Designing an antibody Fv against Vulcanisaeta Rpp29

This site on Rpp29, a ribonuclease P protein from Vulcanisaeta, poses a problem of mixed chemistry. Its strands and loops set hydrophobic side chains beside charged residues, hydroxyls and exposed backbone. An antibody has to cover the greasy parts while compensating any polar groups it removes from water.

Target sequence: MSKPLLFKFIETVNCRNKSLNGVSGIVIDETAKTVKVLTLTGSIKVIIKEDCWFYVNINNCTYLVNGRKLILKGGKGKFLNS

Starting Fv: VH: QVQLQESGPGLVKPSETLSLTCTVSGFSLGFDVLHWVRQAPGKGLEWLGVIFALIETFYNTPFTSRLTISVDTSKNQFSLKLSSVTAADTAVYYCARHGSEDRHHWGQGTLVTVSS VL: EIVLTQSPDFQSVTPKEKVTITCRASQSNGNFLHWYQQKPDQSPKLLIKHSKVLQSGIPSRFSGSGSGTDFTLTINSLEAEDAATYYCQQVRHNQITFGQGTKLEIK

Backbone model:
């Protein structure tokens, strides 16, 4: 099953909760609506995709994506760990 | 009981490659955030780079052409190579581990002098 | 490139005083500023994560505040063992930056 953000470097911006802006790190788990991020300073943060915009690093290029567009639909989240 | 220890030559000639190894004891490397940081004598801390073990490496921008950080989980070690060194690279070099749940550890540091 | 500017560079302080160290970031990054303590001839030690979160084993006289670009480390009643250099650190994108340091000495 595809987890498009898994193991990608991301940074949060323009979050509904402003205290979650600037979370930078590697996505270590992904569900349909969330990402779990291991930050550069060792913290683990769970971010609700629709609450933030994300800078996403792919192939040394950085893309700015609305987190609402990153929600997995049509069963793509069926590999979520329980 | 967790410890990190830097090792490598204390003296390196200009234009050569500085090589250091950080040996980790007291736990096995896994999902760890592993850093190299240096400090020139009498100066502040300078971040060199990070490796998310088993995933990816990021370098401080000025070092991207000269710096390689790698991990060997079978030896419980991670390493730094800095090529084309000059006297400006003289510093105490620290390795550091930032794990989840406040498991943060630094080595004691090792001085590397770049001199003819 | 983010630049972190600390104030003061150096301060001579008396035990039991309240000490305030500031860190100003050239670009806003929310609350993702951290504080480290480095005692002479020792490796750095993390004191505070995310501007305000005191780390396990750190005395409660230490606290942090601020967001955006202006951050403060406070030592509410200084002890002699707090003589050290203090660094702020910020993460932005995949880059980590340290401030230049603030050295505290005991009178």
């Amino acid at each position: 099953m595809s987890k498009p953000l898994l193991f990608k470097f991301i940074e949060t911006v323009n979050c509904r909760n402003k205290s979650l802006n600037g979370v930078s790190g590697i996505v270590i788990d992904e569900t349909a609506k969330t990402v779990k991020v291991l930050t550069l300073t060792g913290s683990i943060k769970v971010i609700i995709k629709e609450d933030c915009w994300f800078y996403v690093n792919i192939n040394n290029c950085t893309y700015l994506v609305n987190g609402r567009k990153l929600i997995l639909k049509g069963g793509k989240g069926k590999f979520l760990n329980s | 009981q967790v410890q990190l220890q830097e090792s490598g030559p204390g003296l390196v000639k200009p234009s050569e490659t500085l090589s250091l190894t950080c040996t980790v004891s007291g736990f096995s490397l896994g999902f760890d955030v592993l850093h190299w940081v240096r400090q020139a004598p009498g100066k502040g801390l300078e971040w060199l780079g990070v490796i998310f073990a088993l995933i990816e490496t990021f370098y401080n921008t000025p070092f991207t052409s000269r710096l390689t950080i790698s991990v060997d989980t079978s030896k419980n070690q991670f390493s730094l190579k800095l090529s084309s060194v000059t006297a400006a690279d003289t510093a105490v070099y620290y390795c550091a581990r930032h794990g989840s749940e406040d498991r943060h550890h630094w080595g004691q540091g090792t001085l590397v002098t770049v001199s003819s | 490139e983010i630049v972190l500017t600390q104030s003061p560079d150096f301060q001579s302080v008396t035990p039991k005083e309240k000490v305030t160290i500031t860190c100003r970031a050239s670009q806003s990054n929310g609350n993702f500023l951290h504080w480290y303590q480095q005692k002479p001839d020792q490796s750095p030690k993390l004191l505070i994560k995310h501007s305000k979160v005191l780390q396990s084993g750190i005395p409660s006289r230490f606290s942090g505040s601020g967001s955006g670009t202006d951050f403060t480390l406070t030592i509410n009643s200084l002890e002699a063992e707090d003589a050290a250099t203090y660094y702020c650190q910020q993460v932005r994108h995949n880059q980590i930056t340290f401030g230049q340091g603030t050295k505290l000495e005991i009178k």

All structures and binding effects described here are computed predictions rather than measurements. Numbering runs sequentially along each chain and follows no antibody scheme.

In the starting model, target L40 is surrounded by heavy-chain V33, V50 and F52 and light-chain V91 and I96, while heavy-chain H35 hydrogen-bonds to its backbone. CDR-H2 covers target F7, F9 and I26, and CDR-L3 makes polar contacts with target E11. Each variant is made from and compared with the working design, meaning the best so far.

1. Heavy-chain H98T, in CDR-H3, is predicted to be neutral. Threonine rests against target T41 just as histidine does, so the imidazole seems to offer nothing that a smaller polar group cannot supply. Elsewhere, light-chain F32 loses touch with target N21. The starting Fv remains the working design.

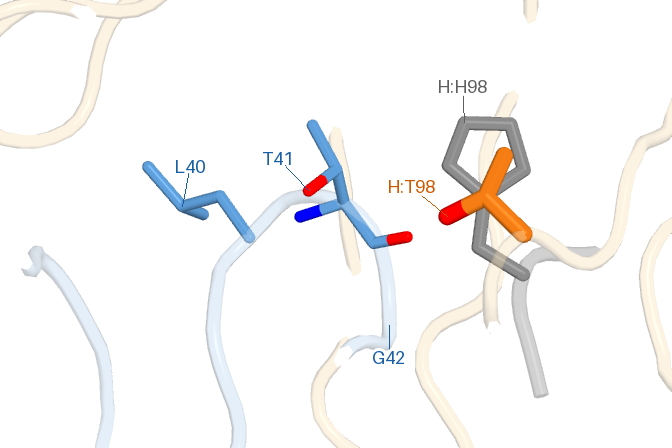
Heavy-chain H98T is shown with the old side chain in gray, the new one in orange, and target L40, T41 and G42 in blue. In every panel, a dashed line is a polar contact in that particular model; the text goes by what most predictions agree on, which may be fewer bonds.

2. Light-chain F32V, in CDR-L1, leaves predicted binding about the same. The phenyl ring spans target N21, G22 and V23, whereas valine reaches only G22. The ring's extra coverage apparently contributes little, and the mutation is not kept.

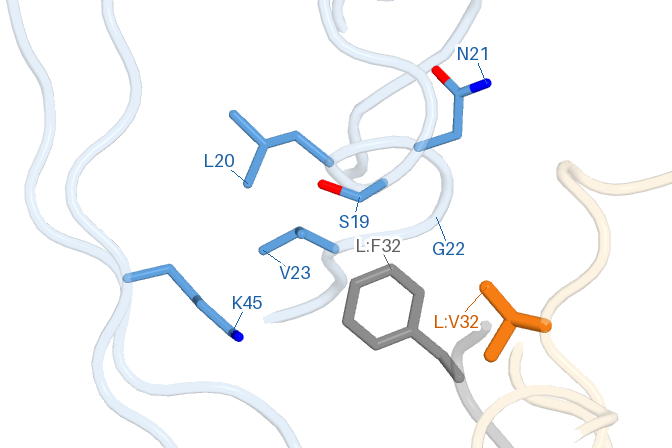
Light-chain F32V is shown beside target N21, G22 and V23.

3. Light-chain F32L is also predicted to be neutral. Although longer than valine, leucine likewise meets only target G22, giving up N21 and V23. Both aliphatic replacements suggest that this position does not need an aromatic ring. The working design is unchanged.

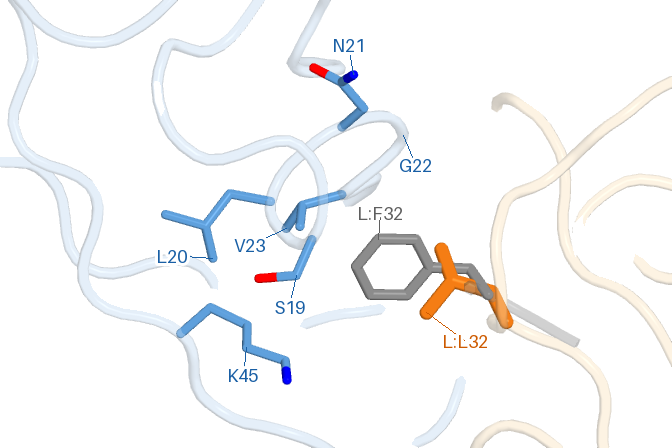
Light-chain F32L appears with target S19 through V23 and K45.

4. Heavy-chain F52L, in CDR-H2, is predicted to strengthen binding. Phenylalanine lies against target I26, L38, T39 and L40; leucine keeps I26 and L40 but shifts toward F9 and G25. Heavy-chain V33 also gains target G42, and heavy-chain E56 gains target I26. The branched side chain may let the loop settle better onto the hydrophobic strands. The gain comes even though target E11 loses its salt bridge to light-chain R92 and its hydrogen bond to the backbone of light-chain H93. F52L is carried forward.

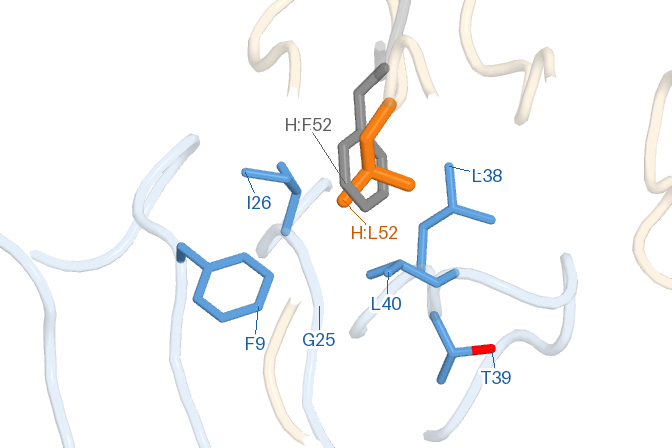
Heavy-chain F52L is shown among target F9, G25, I26, L38, T39 and L40.

5. With heavy-chain H98F, the modelled interface improves. Both rings contact target T41, and heavy-chain H104 now hydrogen-bonds to that residue's backbone. Since threonine at position 98 makes no appreciable difference, the benefit plausibly comes from a large nonpolar face, which could cover the methyl group of target T41 without burying polar atoms of its own. H98F joins the working design.

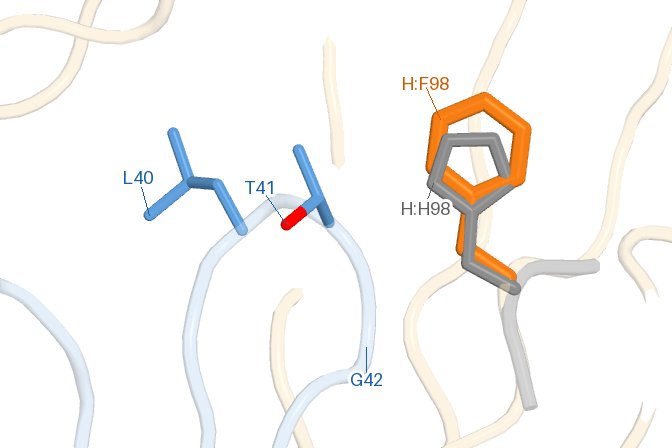
Heavy-chain H98F is drawn next to target L40, T41 and G42.

6. Light-chain H93G, in CDR-L3, has little effect on predicted binding. Removing the side chain costs its hydrogen bond and packing with target E11, while the backbone hydrogen bond to target S24 survives. Heavy-chain I55 also slips off target I26. The bond to E11 may be worth little because water can satisfy the carboxylate instead. The working design keeps histidine.

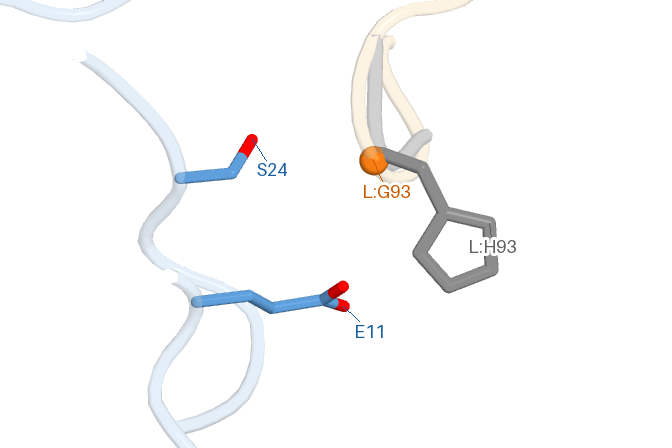
Light-chain H93G is shown with target E11 and S24.

7. Heavy-chain A53L, in CDR-H2, brings a large predicted loss. Alanine only grazes target L38, while leucine engages both L38 and F7. Its neighbors pay for this: heavy-chain F31 loses target F7, and heavy-chain L52 loses target F9 and G25. The added bulk probably displaces side chains that are already well seated, so alanine stays.

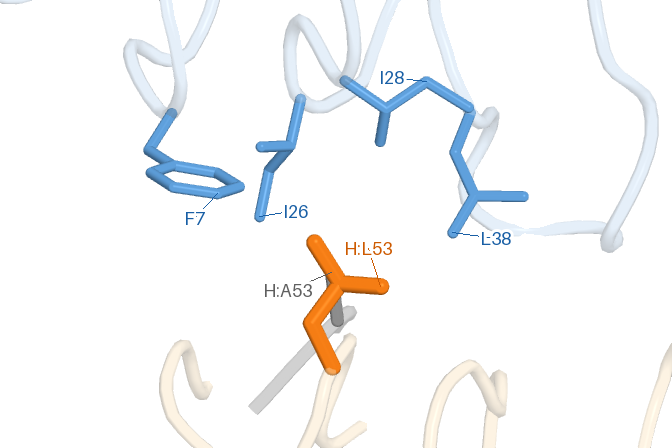
Heavy-chain A53L appears among target F7, I26, I28 and L38.

8. Light-chain F32N is predicted to be neutral. Asparagine merely brushes target G22, where the ring covers N21 through V23. Light-chain K49 picks up packing and a hydrogen bond at target T41, while heavy-chain S100 and H104 lose their bonds to the backbone of target G42 and T41, respectively. Position 32 thus seems to tolerate a polar residue too. The mutation is not retained.

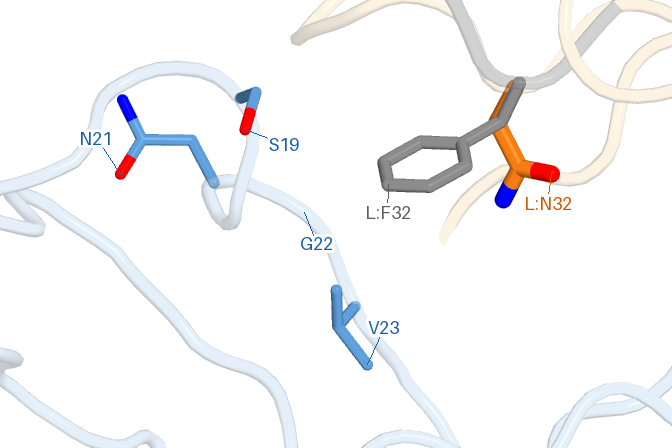
Light-chain F32N is drawn with target S19, N21, G22 and V23.

9. Heavy-chain I55A, in CDR-H2, is predicted to weaken binding sharply. Isoleucine bridges target F7 and I26, but alanine makes no lasting contact. The damage spreads, with heavy-chain F31, V50 and L52 losing target F7, L40 and F9, respectively, and new hydrogen bonds to target T41 and E11 do not compensate. Isoleucine appears to anchor the loop on this hydrophobic patch, and it is kept.

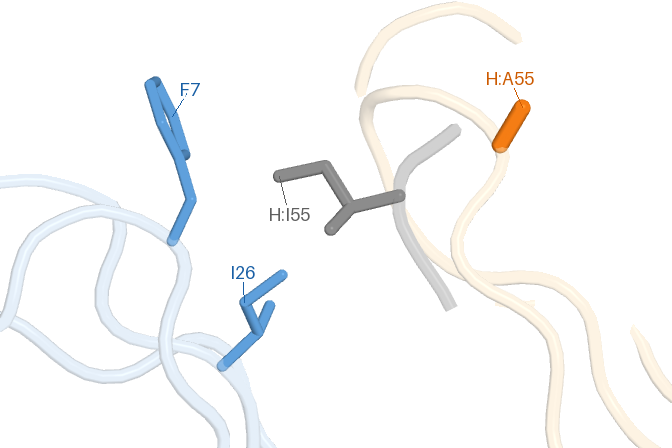
Heavy-chain I55A is shown opposite target F7 and I26.

10. Heavy-chain E56I, in CDR-H2, is predicted to boost binding. Either residue leans on target I26, but isoleucine offers a hydrocarbon partner and probably avoids the cost of holding a charge near a greasy surface. Heavy-chain F31 gains target I28 and heavy-chain A53 gains target I26, while heavy-chain L52 releases target G25 and L38. A main-chain hydrogen bond between heavy-chain G99 and target T41 replaces one between heavy-chain S100 and target G42. E56I enters the working design.

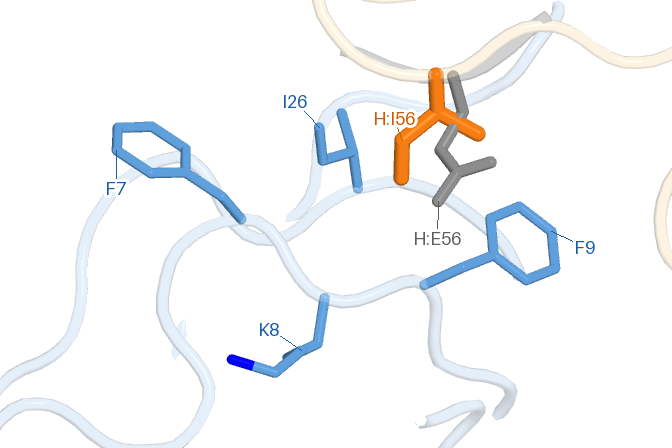
Heavy-chain E56I appears alongside target F7, K8, F9 and I26.

11. With heavy-chain F31L, in CDR-H1, the modelled interface holds steady. Phenylalanine touches target F7 and I28, and leucine retains only I28. A smaller hydrophobe seems sufficient, perhaps because heavy-chain I55 still covers target F7. The working design keeps phenylalanine.

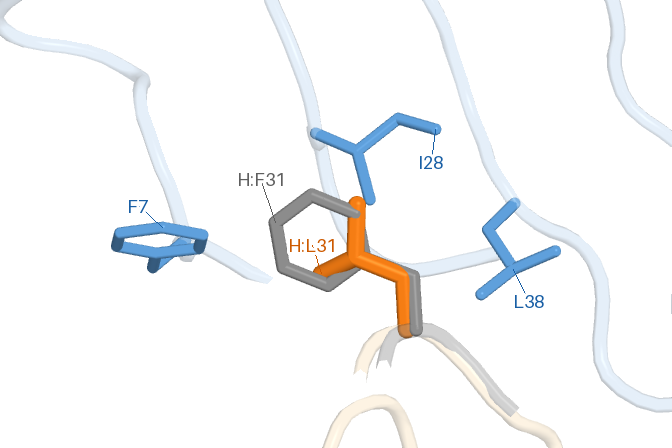
Heavy-chain F31L is shown near target F7, I28 and L38.

12. Heavy-chain A53L, now in the presence of E56I, is predicted to diminish binding. Leucine trades alanine's contact with target I26 for F7, I28 and L38. Heavy-chain L52 and F58 gain contacts too, but heavy-chain F31 loses target F7 and I28, and heavy-chain V50 loses target L40. In both backgrounds, leucine seems to compete with its neighbors for the same surface. The variant is set aside.

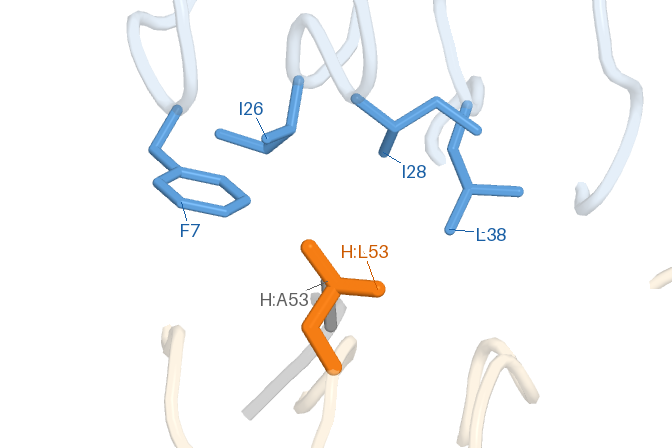
Heavy-chain A53L is drawn with target F7, I26, I28 and L38.

13. Heavy-chain F58Y, in CDR-H2, yields no appreciable predicted change. Tyrosine sits against target F9 as phenylalanine does, and its hydroxyl finds no new partner on the target. The shared ring presumably does the work, and phenylalanine remains.

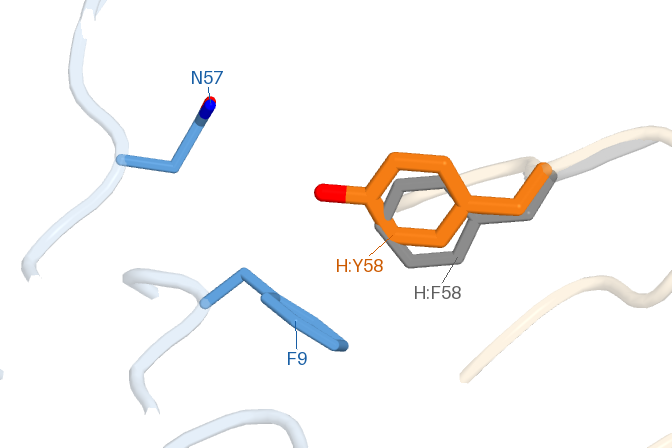
Heavy-chain F58Y is shown beside target F9 and N57.

14. Heavy-chain F98N is predicted to be deleterious. Asparagine still touches target T41, but the main-chain hydrogen bond between that residue and heavy-chain G99 disappears. Taken with the histidine and threonine results, this suggests that a bulky nonpolar ring suits the position better than polar groups do, and may help hold the adjacent backbone in place. Phenylalanine is retained.

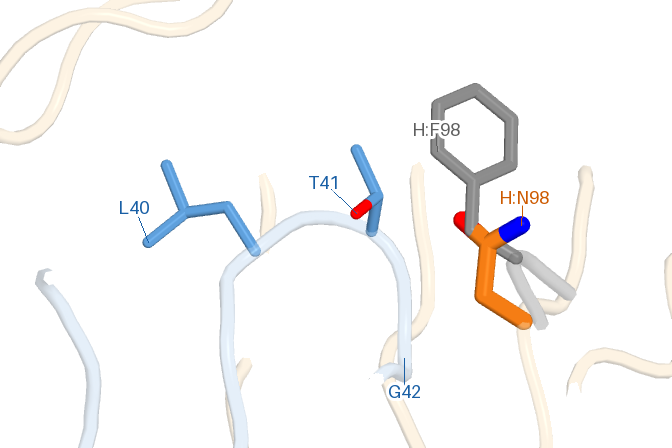
Heavy-chain F98N appears with target L40, T41 and G42.

15. With heavy-chain I55D, the modelled interface deteriorates severely. Aspartate abandons target F7 and I26 and finds no stable partner. As with alanine, heavy-chain F31, V50 and L52 lose hydrophobic contacts, and the return of the salt bridge between light-chain R92 and target E11 does not rescue the variant. Missing hydrophobic bulk is the likely common cause, with charge a possible further burden. Isoleucine stays.

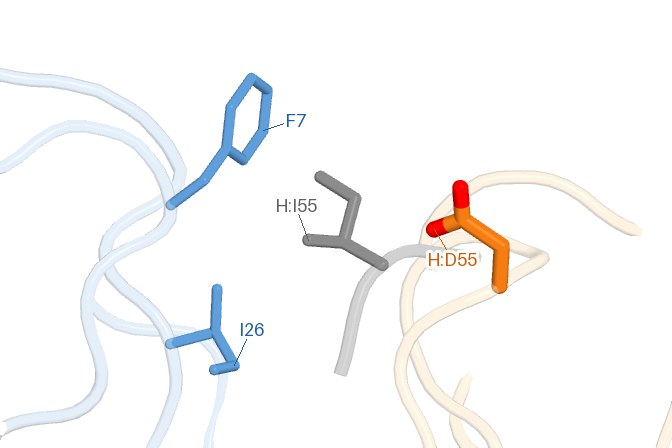
Heavy-chain I55D is shown facing target F7 and I26.

The best design overall carries heavy-chain F52L/E56I/H98F with the original light chain. It shows a large predicted gain over the starting Fv, and its interface is modelled with confidence.

Final Fv: VH: QVQLQESGPGLVKPSETLSLTCTVSGFSLGFDVLHWVRQAPGKGLEWLGVILALIITFYNTPFTSRLTISVDTSKNQFSLKLSSVTAADTAVYYCARFGSEDRHHWGQGTLVTVSS VL: EIVLTQSPDFQSVTPKEKVTITCRASQSNGNFLHWYQQKPDQSPKLLIKHSKVLQSGIPSRFSGSGSGTDFTLTINSLEAEDAATYYCQQVRHNQITFGQGTKLEIK

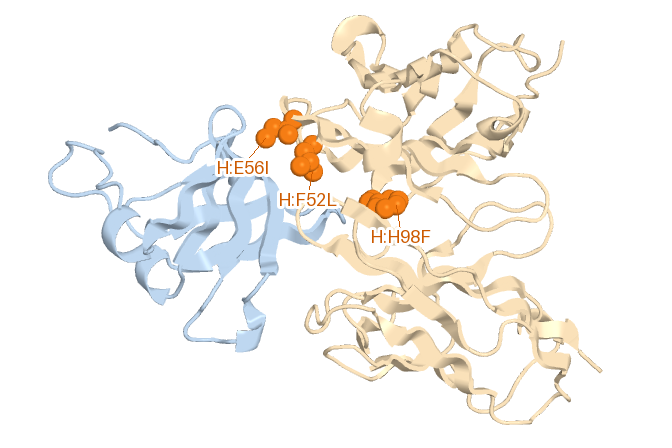
The whole final complex is shown with the target in pale blue, the Fv in pale orange and the side chains that differ from the start as orange spheres.

For this target, the predictions favor a closely fitted hydrophobic CDR-H2 over target F7, F9 and I26. On the heavy chain, that means isoleucine at 55, leucine over phenylalanine at 52, isoleucine over glutamate at 56 and a small residue at 53, with either phenylalanine or tyrosine at 58. At target T41, they favor a nonpolar ring at heavy-chain 98, beside the backbone hydrogen bond from heavy-chain G99. Both chains still enclose target L40, although most of that pocket is untested.

Light-chain 32 and 93 and heavy-chain 31 tolerate the replacements tried, and polar contacts with target E11 appear dispensable. The changes to avoid are shrinking or charging heavy-chain 55, adding bulk at heavy-chain 53 and putting a small polar residue in place of the phenyl ring at heavy-chain 98.